Side-chain changes in a minibinder against a DUF1413 domain-containing protein

The starting design is a helical minibinder of 77 residues that has no reliably modelled position on its target. That target is a DUF1413 domain-containing protein from Eubacteriales, and the sequence used may represent a single domain of it.

Target sequence: MDLLSRAIGRLETLDSNTQFILEDLFTSKEWSNLQNLNQTYSLGRSFKKVVDLNVLSVEALPDNGGTQRYKKI

Starting design: SPEIQREIAGKSRRELRAMIRRTLYALAEFLIAAFGFDDVELTEEEDQDAYLSEAEKMRTAQEFLIRLRALEAAVAA

Here is the predicted structure of the unmutated complex.
């Protein structure tokens, strides 16, 4: 299964108004594997692009210099 | 939409959540095909589907969103 598809599907598990980061959509084991393969940056860019299309019930929160934060609507 | 409401009718909360998951996966597959997202490489800006205009891609994606919102409202009810 595609990593982007997995992240998008995992949005179903979040309650309305939940704030999250991309890492929260994966188990610790899954995320560690992504870090070890240097895939977190490309996945993060793709997920942000999808959110910015406004085709998900997700809002990108203002950037405060850290990891991009999101809110489930 | 009457079509979505017919699909919702008689579904349990568990069934509705499964429908949401499948709809999200279908949306993700569409977005990847239409906009060319790649999980293992930097995102390319090349047209991945010459049959669809940008407006058609957005309209299709918005139809998925409308369906998702109807399903989520039914789960919450």
């Amino acid at each position: 299964m595609d990593l982007l598809s997995r992240a998008i599907g995992r949005l179903e598990t979040l309650d309305s108004n939940t704030q999250f980061i991309l890492e929260d959509l994966f188990t610790s084991k899954e995320w560690s594997n992504l870090q070890n393969l240097n895939q977190t940056y490309s996945l993060g860019r793709s997920f942000k692009k999808v959110v910015d299309l406004n085709v998900l019930s997700v809002e990108a929160l203002p950037d405060n210099g850290g990891t991009q934060r999101y809110k489930k609507i | 939409s009457p079509e979505i409401q017919r699909e919702i009718a008689g579904k349990s909360r568990r069934e509705l959540r499964a429908m949401i998951r499948r709809t999200l996966y279908a949306l993700a597959e569409f977005l990847i095909a239409a906009f060319g997202f790649d999980d293992v490489e930097l995102t390319e800006e090349e047209d991945q589907d010459a049959y669809l205009s940008e407006a058609e891609k957005m309209r299709t994606a918005q139809e998925f969103l409308i369906r998702l919102r109807a399903l989520e409202a039914a789960v919450a009810a």

All structures are computed rather than measured, as is every verdict on whether a change strengthens, weakens or maintains binding. Each mutant is made from the best design so far, called the baseline, and is compared with it. Changes are always made in the binder.

The first mutant, I to N at position 20 in helix 2, is predicted to be damaging. It exchanges a branched hydrocarbon for a polar amide that is generally a poor helix former. Neither design can be placed on the target with confidence, so contacts cannot explain the result, and the starting design remains the baseline.

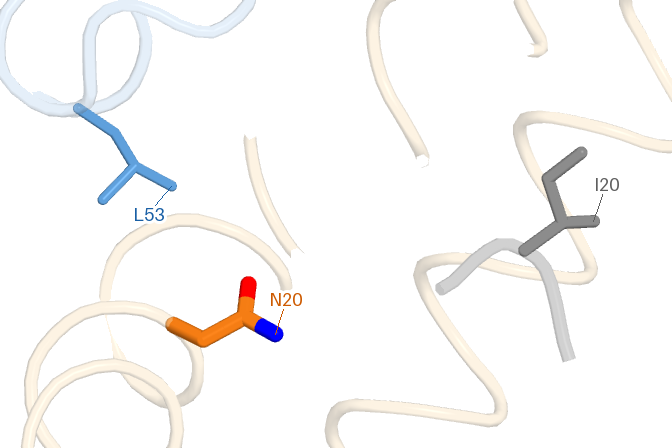
I to N at position 20, with the old binder laid onto the new pose, the old side chain in gray, the new one in orange and target L53 in blue. Only one of the repeated predictions is pictured each time, with dashes for its possible hydrogen bonds; the discussion ignores those that don't recur across predictions.

Changing R to E at position 21 is also predicted to be damaging. This reverses a charge on helix 2, but with no dependable placement before or after, the loss cannot be traced to a particular interaction. The binder keeps R21.

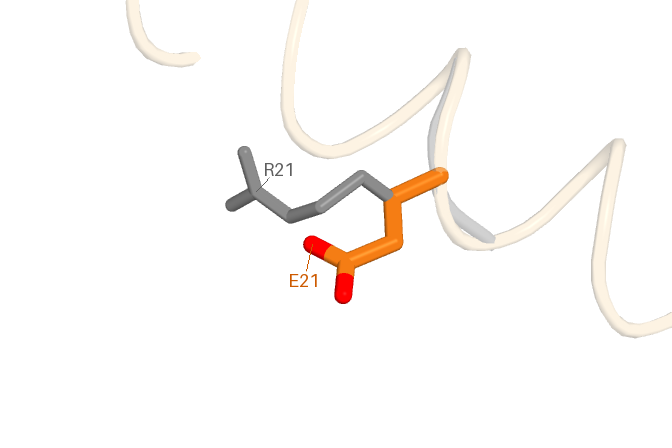
R to E at position 21, with the old binder laid onto the new pose and no target residue near enough to draw.

L to R at position 65, in helix 4, is predicted to be highly advantageous. The binder now takes up a well-defined position, with R65 donating a hydrogen bond to the backbone of target N54 and lying against target V55. Arginine plausibly suits this target loop because its long stem offers nonpolar contact while its tip can reach an exposed carbonyl, a bond that a leucine side chain cannot make. This mutant becomes the baseline.

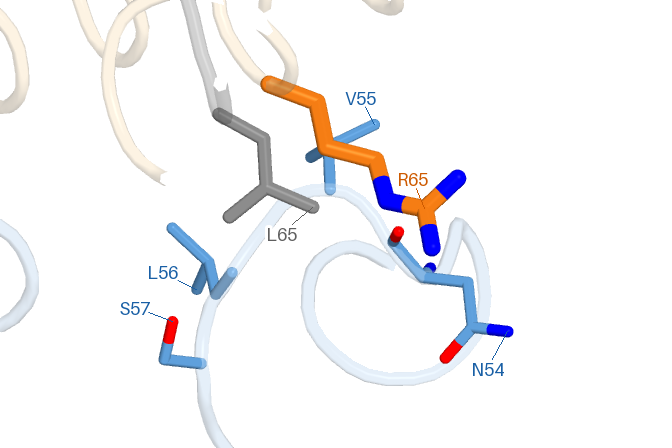
L to R at position 65, shown with target N54, V55, L56 and S57.

A change of L to Q at position 31, in helix 2, is predicted to be severely damaging. In the baseline, L31 rests against target V50, whereas the mutant has no convincing placement. The likely cause is that a polar amide makes a poor partner for valine and is costly to withdraw from water.

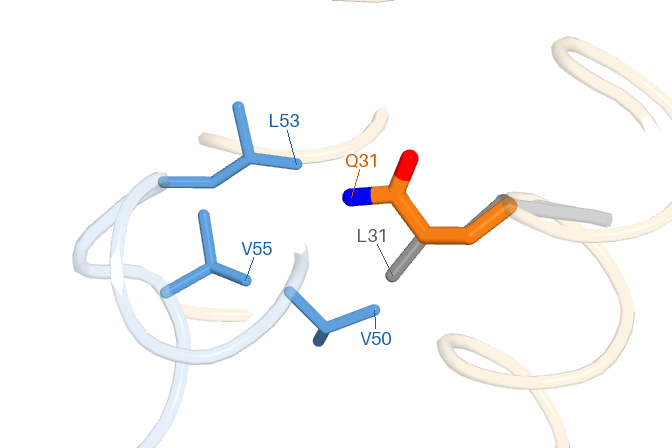
L to Q at position 31, with the mutant laid onto the earlier design's pose beside target V50, L53 and V55.

For R to Y at position 17, also in helix 2, the predicted effect is strongly damaging. The binder's R17 lies against target E12, and with tyrosine the arrangement of the complex becomes uncertain. A flexible, positive side chain probably complements this acidic spot better than a rigid, neutral ring.

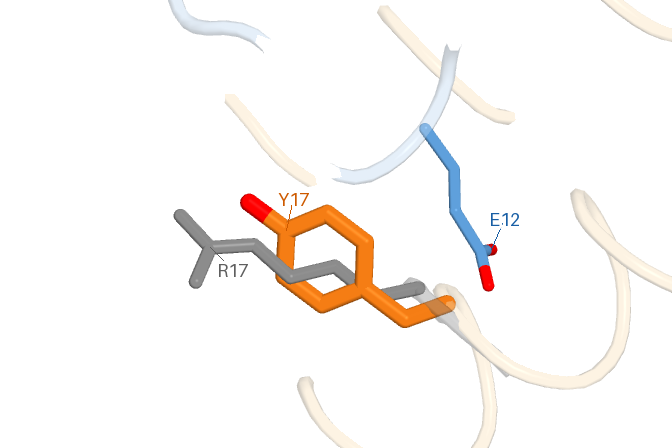
R to Y at position 17, shown with target E12.

The mutant carrying L to F at position 27 is predicted to be very damaging. From helix 2, L27 only grazes target V55 and L56, yet enlarging it leaves the binder without a settled position. Light contact need not mean spare room, and the aromatic ring may be too bulky or the wrong shape for this space.

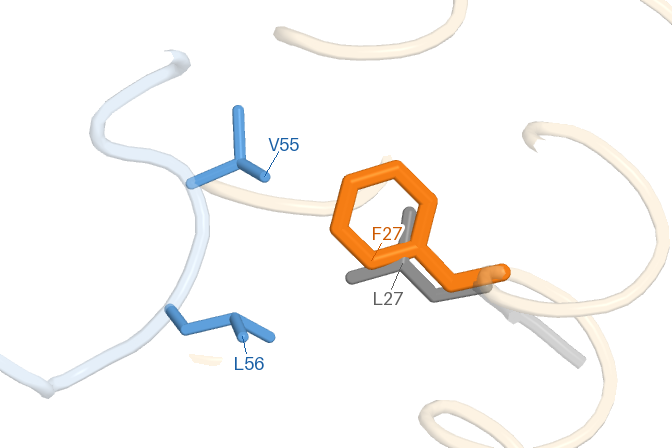
L to F at position 27, shown with target V55 and L56.

In helix 1, I to E at position 4 is predicted to be damaging. Neither side chain makes lasting contact with the target, so the interface offers no explanation. An effect on the binder's own fold is possible.

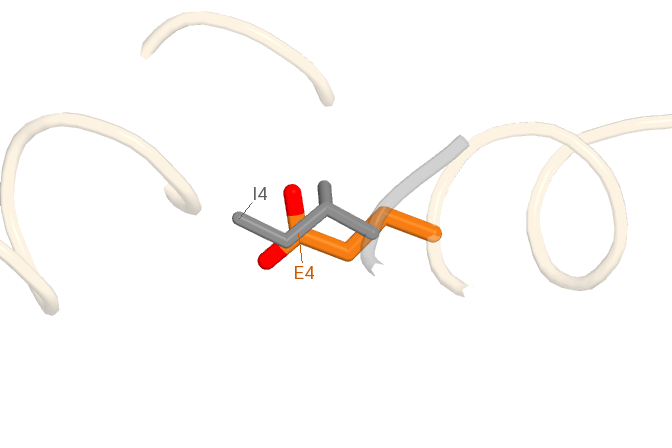
I to E at position 4, with no target residue close enough to be drawn.

The next mutant combines L to M at position 24 with R to K at position 65, and the pair is predicted to be severely damaging. In helix 2, L24 sits against target I8, G9 and E12, whereas M24 meets target I8 and L11. The binder's K65 keeps the backbone hydrogen bond to target N54 and lies against both N54 and V55. Elsewhere, binder I32 gains contact with target S5, but binder R17 leaves target E12 and binder E72 loses its hydrogen bond to target S57. These losses suggest a shifted fit, although neither change can be blamed alone.

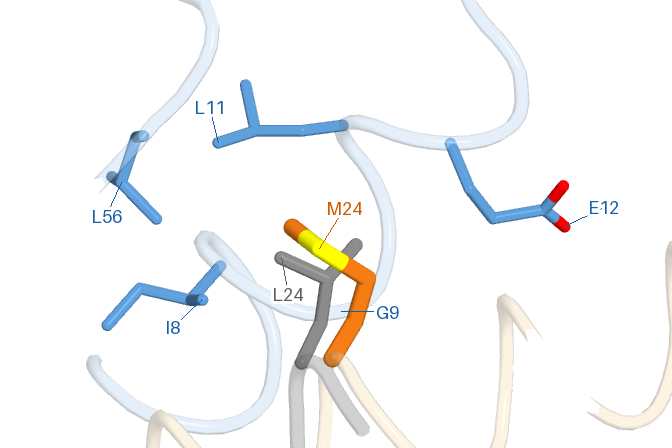
L to M at position 24, shown with target I8, G9, L11, E12 and L56.

Together, A to M at position 28 and R to M at position 69 are predicted to be highly damaging. In the baseline, A28 of helix 2 fits against target S5 and I8, and R69 of helix 4 forms a hydrogen bond with target S57. The mutant cannot be positioned reliably. Crowding where the small alanine sat, loss of the polar bond, or both could be responsible.

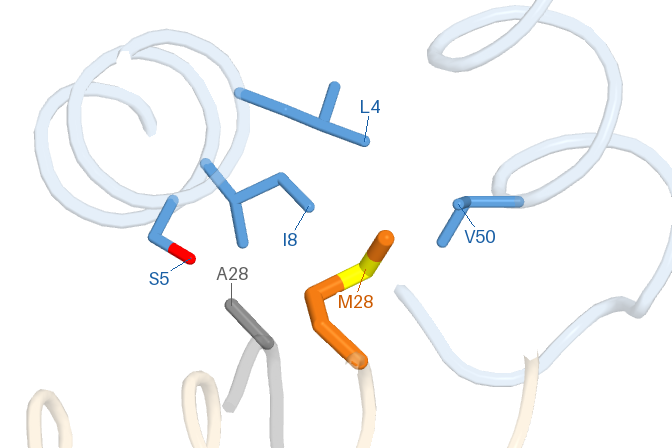
A to M at position 28, shown with target L4, S5, I8 and V50.

F to D at position 37, in the loop after helix 2, is predicted to be strongly damaging. The phenylalanine covers target L4, K49, V50 and L53, a largely nonpolar patch, and with aspartate no clear binding mode remains. A short, charged side chain presumably cannot cover that surface, even with a lysine nearby.

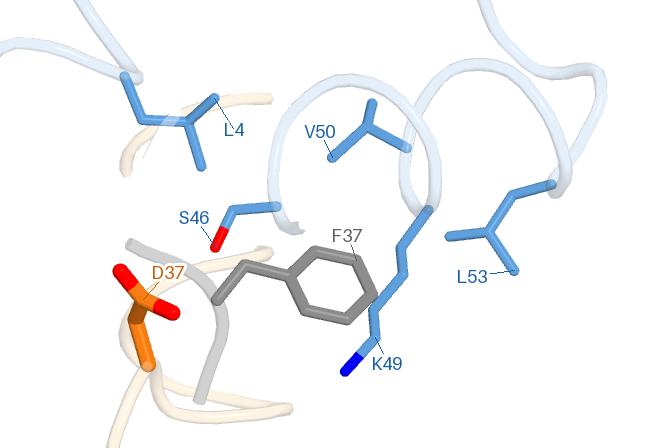
F to D at position 37, with the mutant laid onto the earlier design's pose beside target L4, S46, K49, V50 and L53.

With I to R at position 32, in helix 2, the prediction is a damaging effect. Isoleucine lies against target L4, while arginine instead forms a salt bridge with target D2. The charge pair apparently does not repay the lost hydrophobic contact. The baseline still differs from the start only by R65.

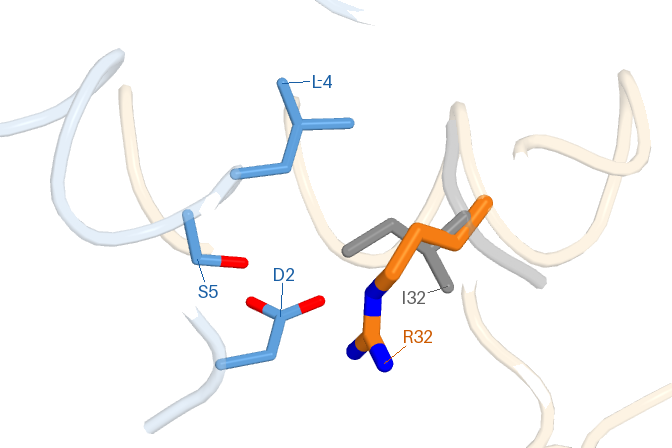
I to R at position 32, shown with target D2, L4 and S5.

Pairing E to G at position 29 with F to L at position 37 is predicted to be advantageous. Position 29, in helix 2, only brushes target S5 with either residue. The binder's L37 keeps contact with target L4 and K49, gives up V50 and L53, and gains a backbone hydrogen bond to target S46. Meanwhile binder L31 now reaches target L53. A smaller hydrophobic residue may let the loop settle differently, but the contributions of the two changes cannot be separated. Both are carried forward.

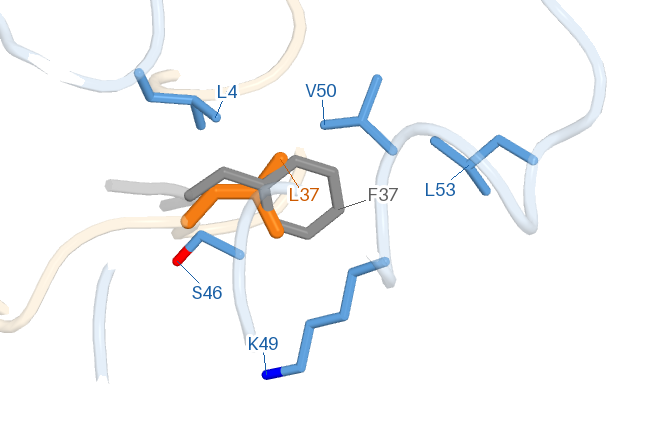
F to L at position 37, shown with target L4, S46, K49, V50 and L53.

L to I at position 24 is predicted to be severely damaging. Leucine lies across target I8, G9 and E12, and its isomer leaves the binder with no trustworthy placement. Because the two are alike in size and hydrophobicity, shape is the probable cause: isoleucine branches next to the backbone and may fit poorly over the target's glycine. The earlier mutant containing M24 agrees with a need for leucine's shape, though it also carries another change.

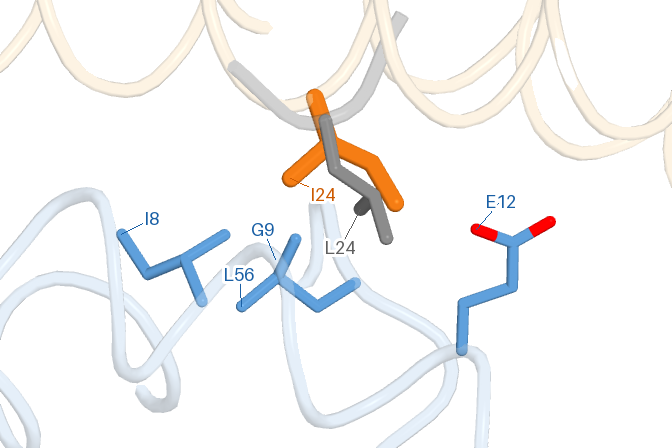
L to I at position 24, shown with target I8, G9, E12 and L56.

In helix 3, D to L at position 49 is predicted to be advantageous. Neither residue holds a contact with the target, so any benefit appears indirect. Binder V40 now touches target D2 and binder A61 touches target V55, while binder D38 comes close to the like charge of target D2. Leucine favors helices more than aspartate does and may steady the binder, although the contacts do not establish this. L49 joins the baseline.

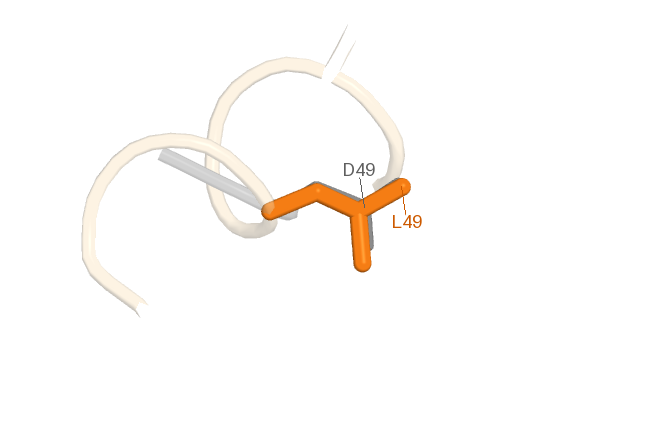
D to L at position 49, with no target residue within drawing range.

Changing D to E at position 38, in the binder's loop, is predicted to be advantageous as well. Aspartate sits near the negative charge of target D2, whereas glutamate lies against target L4 and forms a hydrogen bond with target S46. The extra methylene probably lets the carboxylate trade a repulsive neighbor for a useful partner. Binder V40 loses its contact with target D2, but the mutant becomes the new baseline.

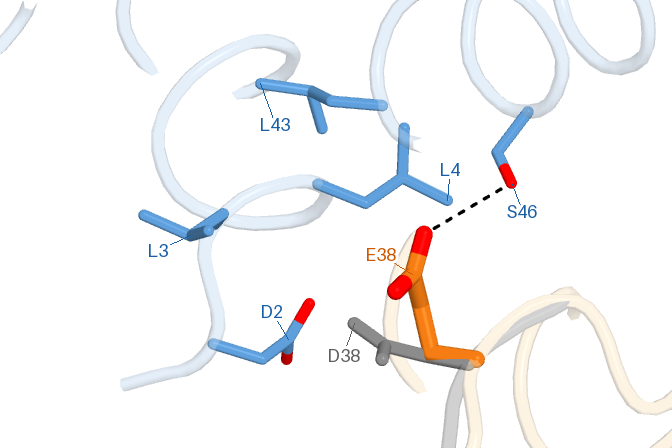
D to E at position 38, shown with target D2, L3, L4, L43 and S46.

A mutant with both L to K at position 31 and Q to L at position 62 is predicted to be very damaging. The binder's L31 rests on target V50 and L53, while Q62, in helix 4, only skims target L53, N54 and V55. After the changes, the complex is no longer well defined. A charge placed on the nonpolar patch is a reasonable suspect, given the result with glutamine at position 31, but L62 may contribute.

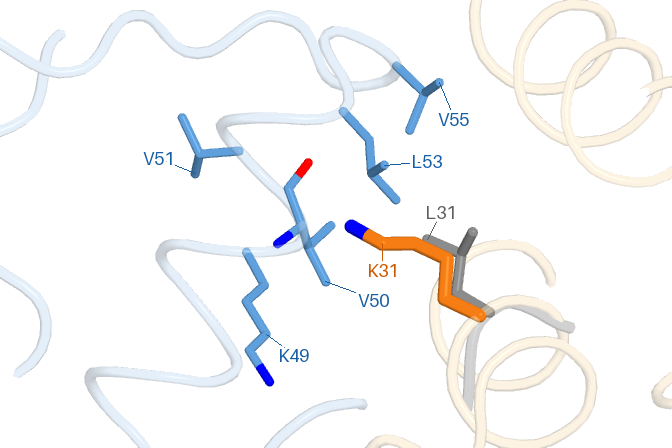
L to K at position 31, with the mutant laid onto the earlier design's pose beside target K49, V50, V51, L53 and V55.

For E to T at position 72, in helix 4, the predicted effect is highly damaging. Glutamate forms a hydrogen bond with target S57, whereas threonine makes no persistent contact and is probably too short to span the gap. Binder L31 also loses target L53, which suggests that the bond helps hold the wider interface in place.

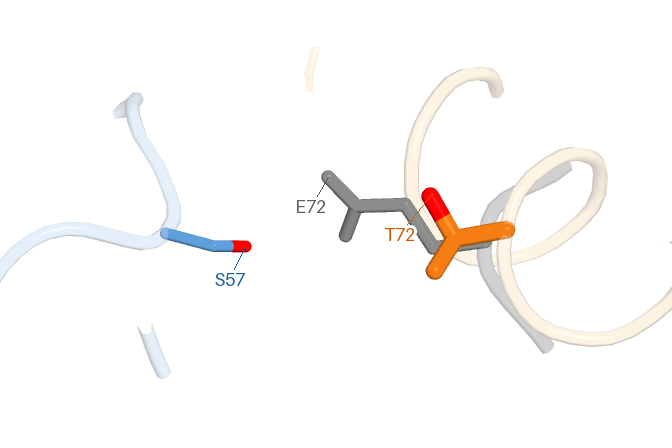
E to T at position 72, shown with target S57.

Y to D at position 25, in helix 2, is predicted to be damaging. The tyrosine spreads over target M1, S5 and G9, which aspartate scarcely reaches. Binder R21 gives up its salt bridge with target E12 and instead rests on target G9, bonding to its backbone. Binder L27 and L31 also lose target V55 and L53, respectively. The broad ring therefore seems both to cover the target helix and to support the seating of its neighbors.

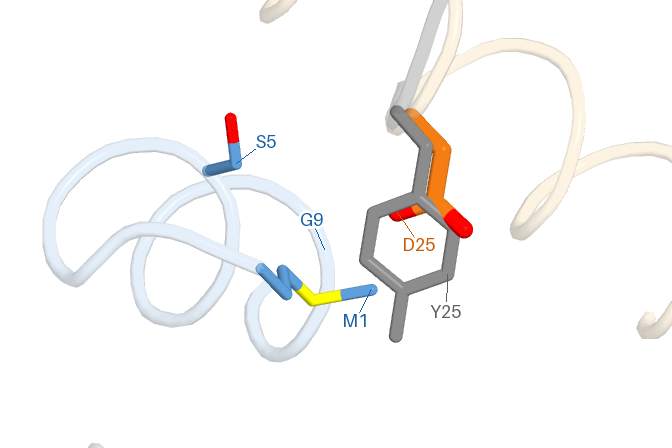
Y to D at position 25, shown with target M1, S5 and G9.

L to E at position 37 is predicted to be strongly damaging. Glutamate still touches target L4 and adds a salt bridge with target K49, but the backbone hydrogen bond to target S46 disappears. So do the bond from binder E38 to that serine and the contact of binder L31 with target L53. Taken with the aspartate mutant, this suggests that an acidic side chain here unsettles the loop even when it finds a positive partner.

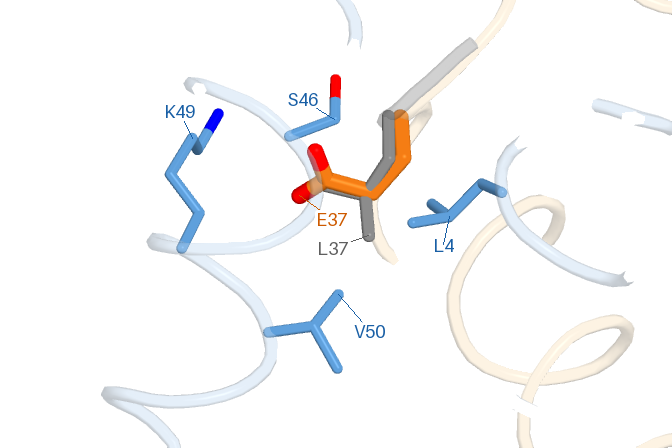
L to E at position 37, shown with target L4, S46, K49 and V50.

The best design overall carries L to R at position 65, E to G at position 29, F to L at position 37, D to L at position 49 and D to E at position 38. It is predicted to bind far better than the starting design, and its interface is modelled with confidence.

Final design: SPEIQREIAGKSRRELRAMIRRTLYALAGFLIAAFGLEDVELTEEEDQLAYLSEAEKMRTAQEFRIRLRALEAAVAA

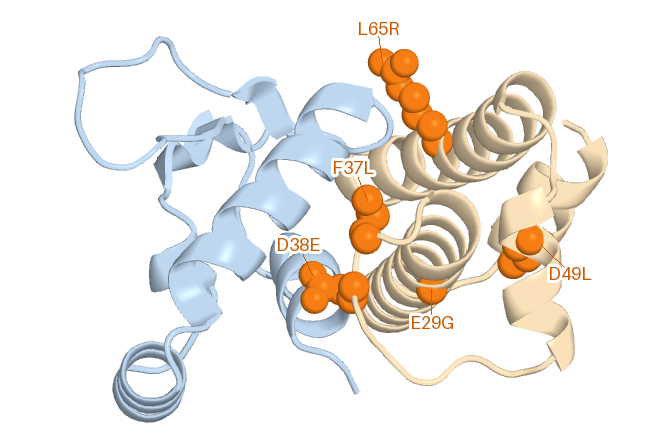
The whole final complex, with the target in pale blue, the binder in pale orange and the side chains that differ from the start as orange spheres.

Against this target, the predictions favor a binder whose helix 2 presents a closely fitted hydrophobic face. Binder L24, Y25, A28 and I32 cover the target stretch from M1 to E12, while binder L27, L31 and F35 meet the patch formed by target V50, L53 and V55. Single changes support leucine at positions 24, 27 and 31, tyrosine at 25 and isoleucine at 32. The case for a small residue at 28 rests on a paired change. Near target E12, the preferred arrangement is binder I20 flanked by R17 and R21, both of which form salt bridges with that glutamate.

Around this core, the predictions favor polar side chains long enough to reach their partners: binder E38 for target S46, binder R65 for the backbone of target N54, and binder E72 for target S57. Binder position 37 does best with a hydrophobic residue against target L4, and leucine is preferred to aspartate at binder position 49, away from the interface. The predictions disfavor polar or charged residues on the nonpolar patches, even when they gain a salt bridge, along with extra bulk or altered branching at the fitted leucines and the removal of side chains that bond to the edges of the site.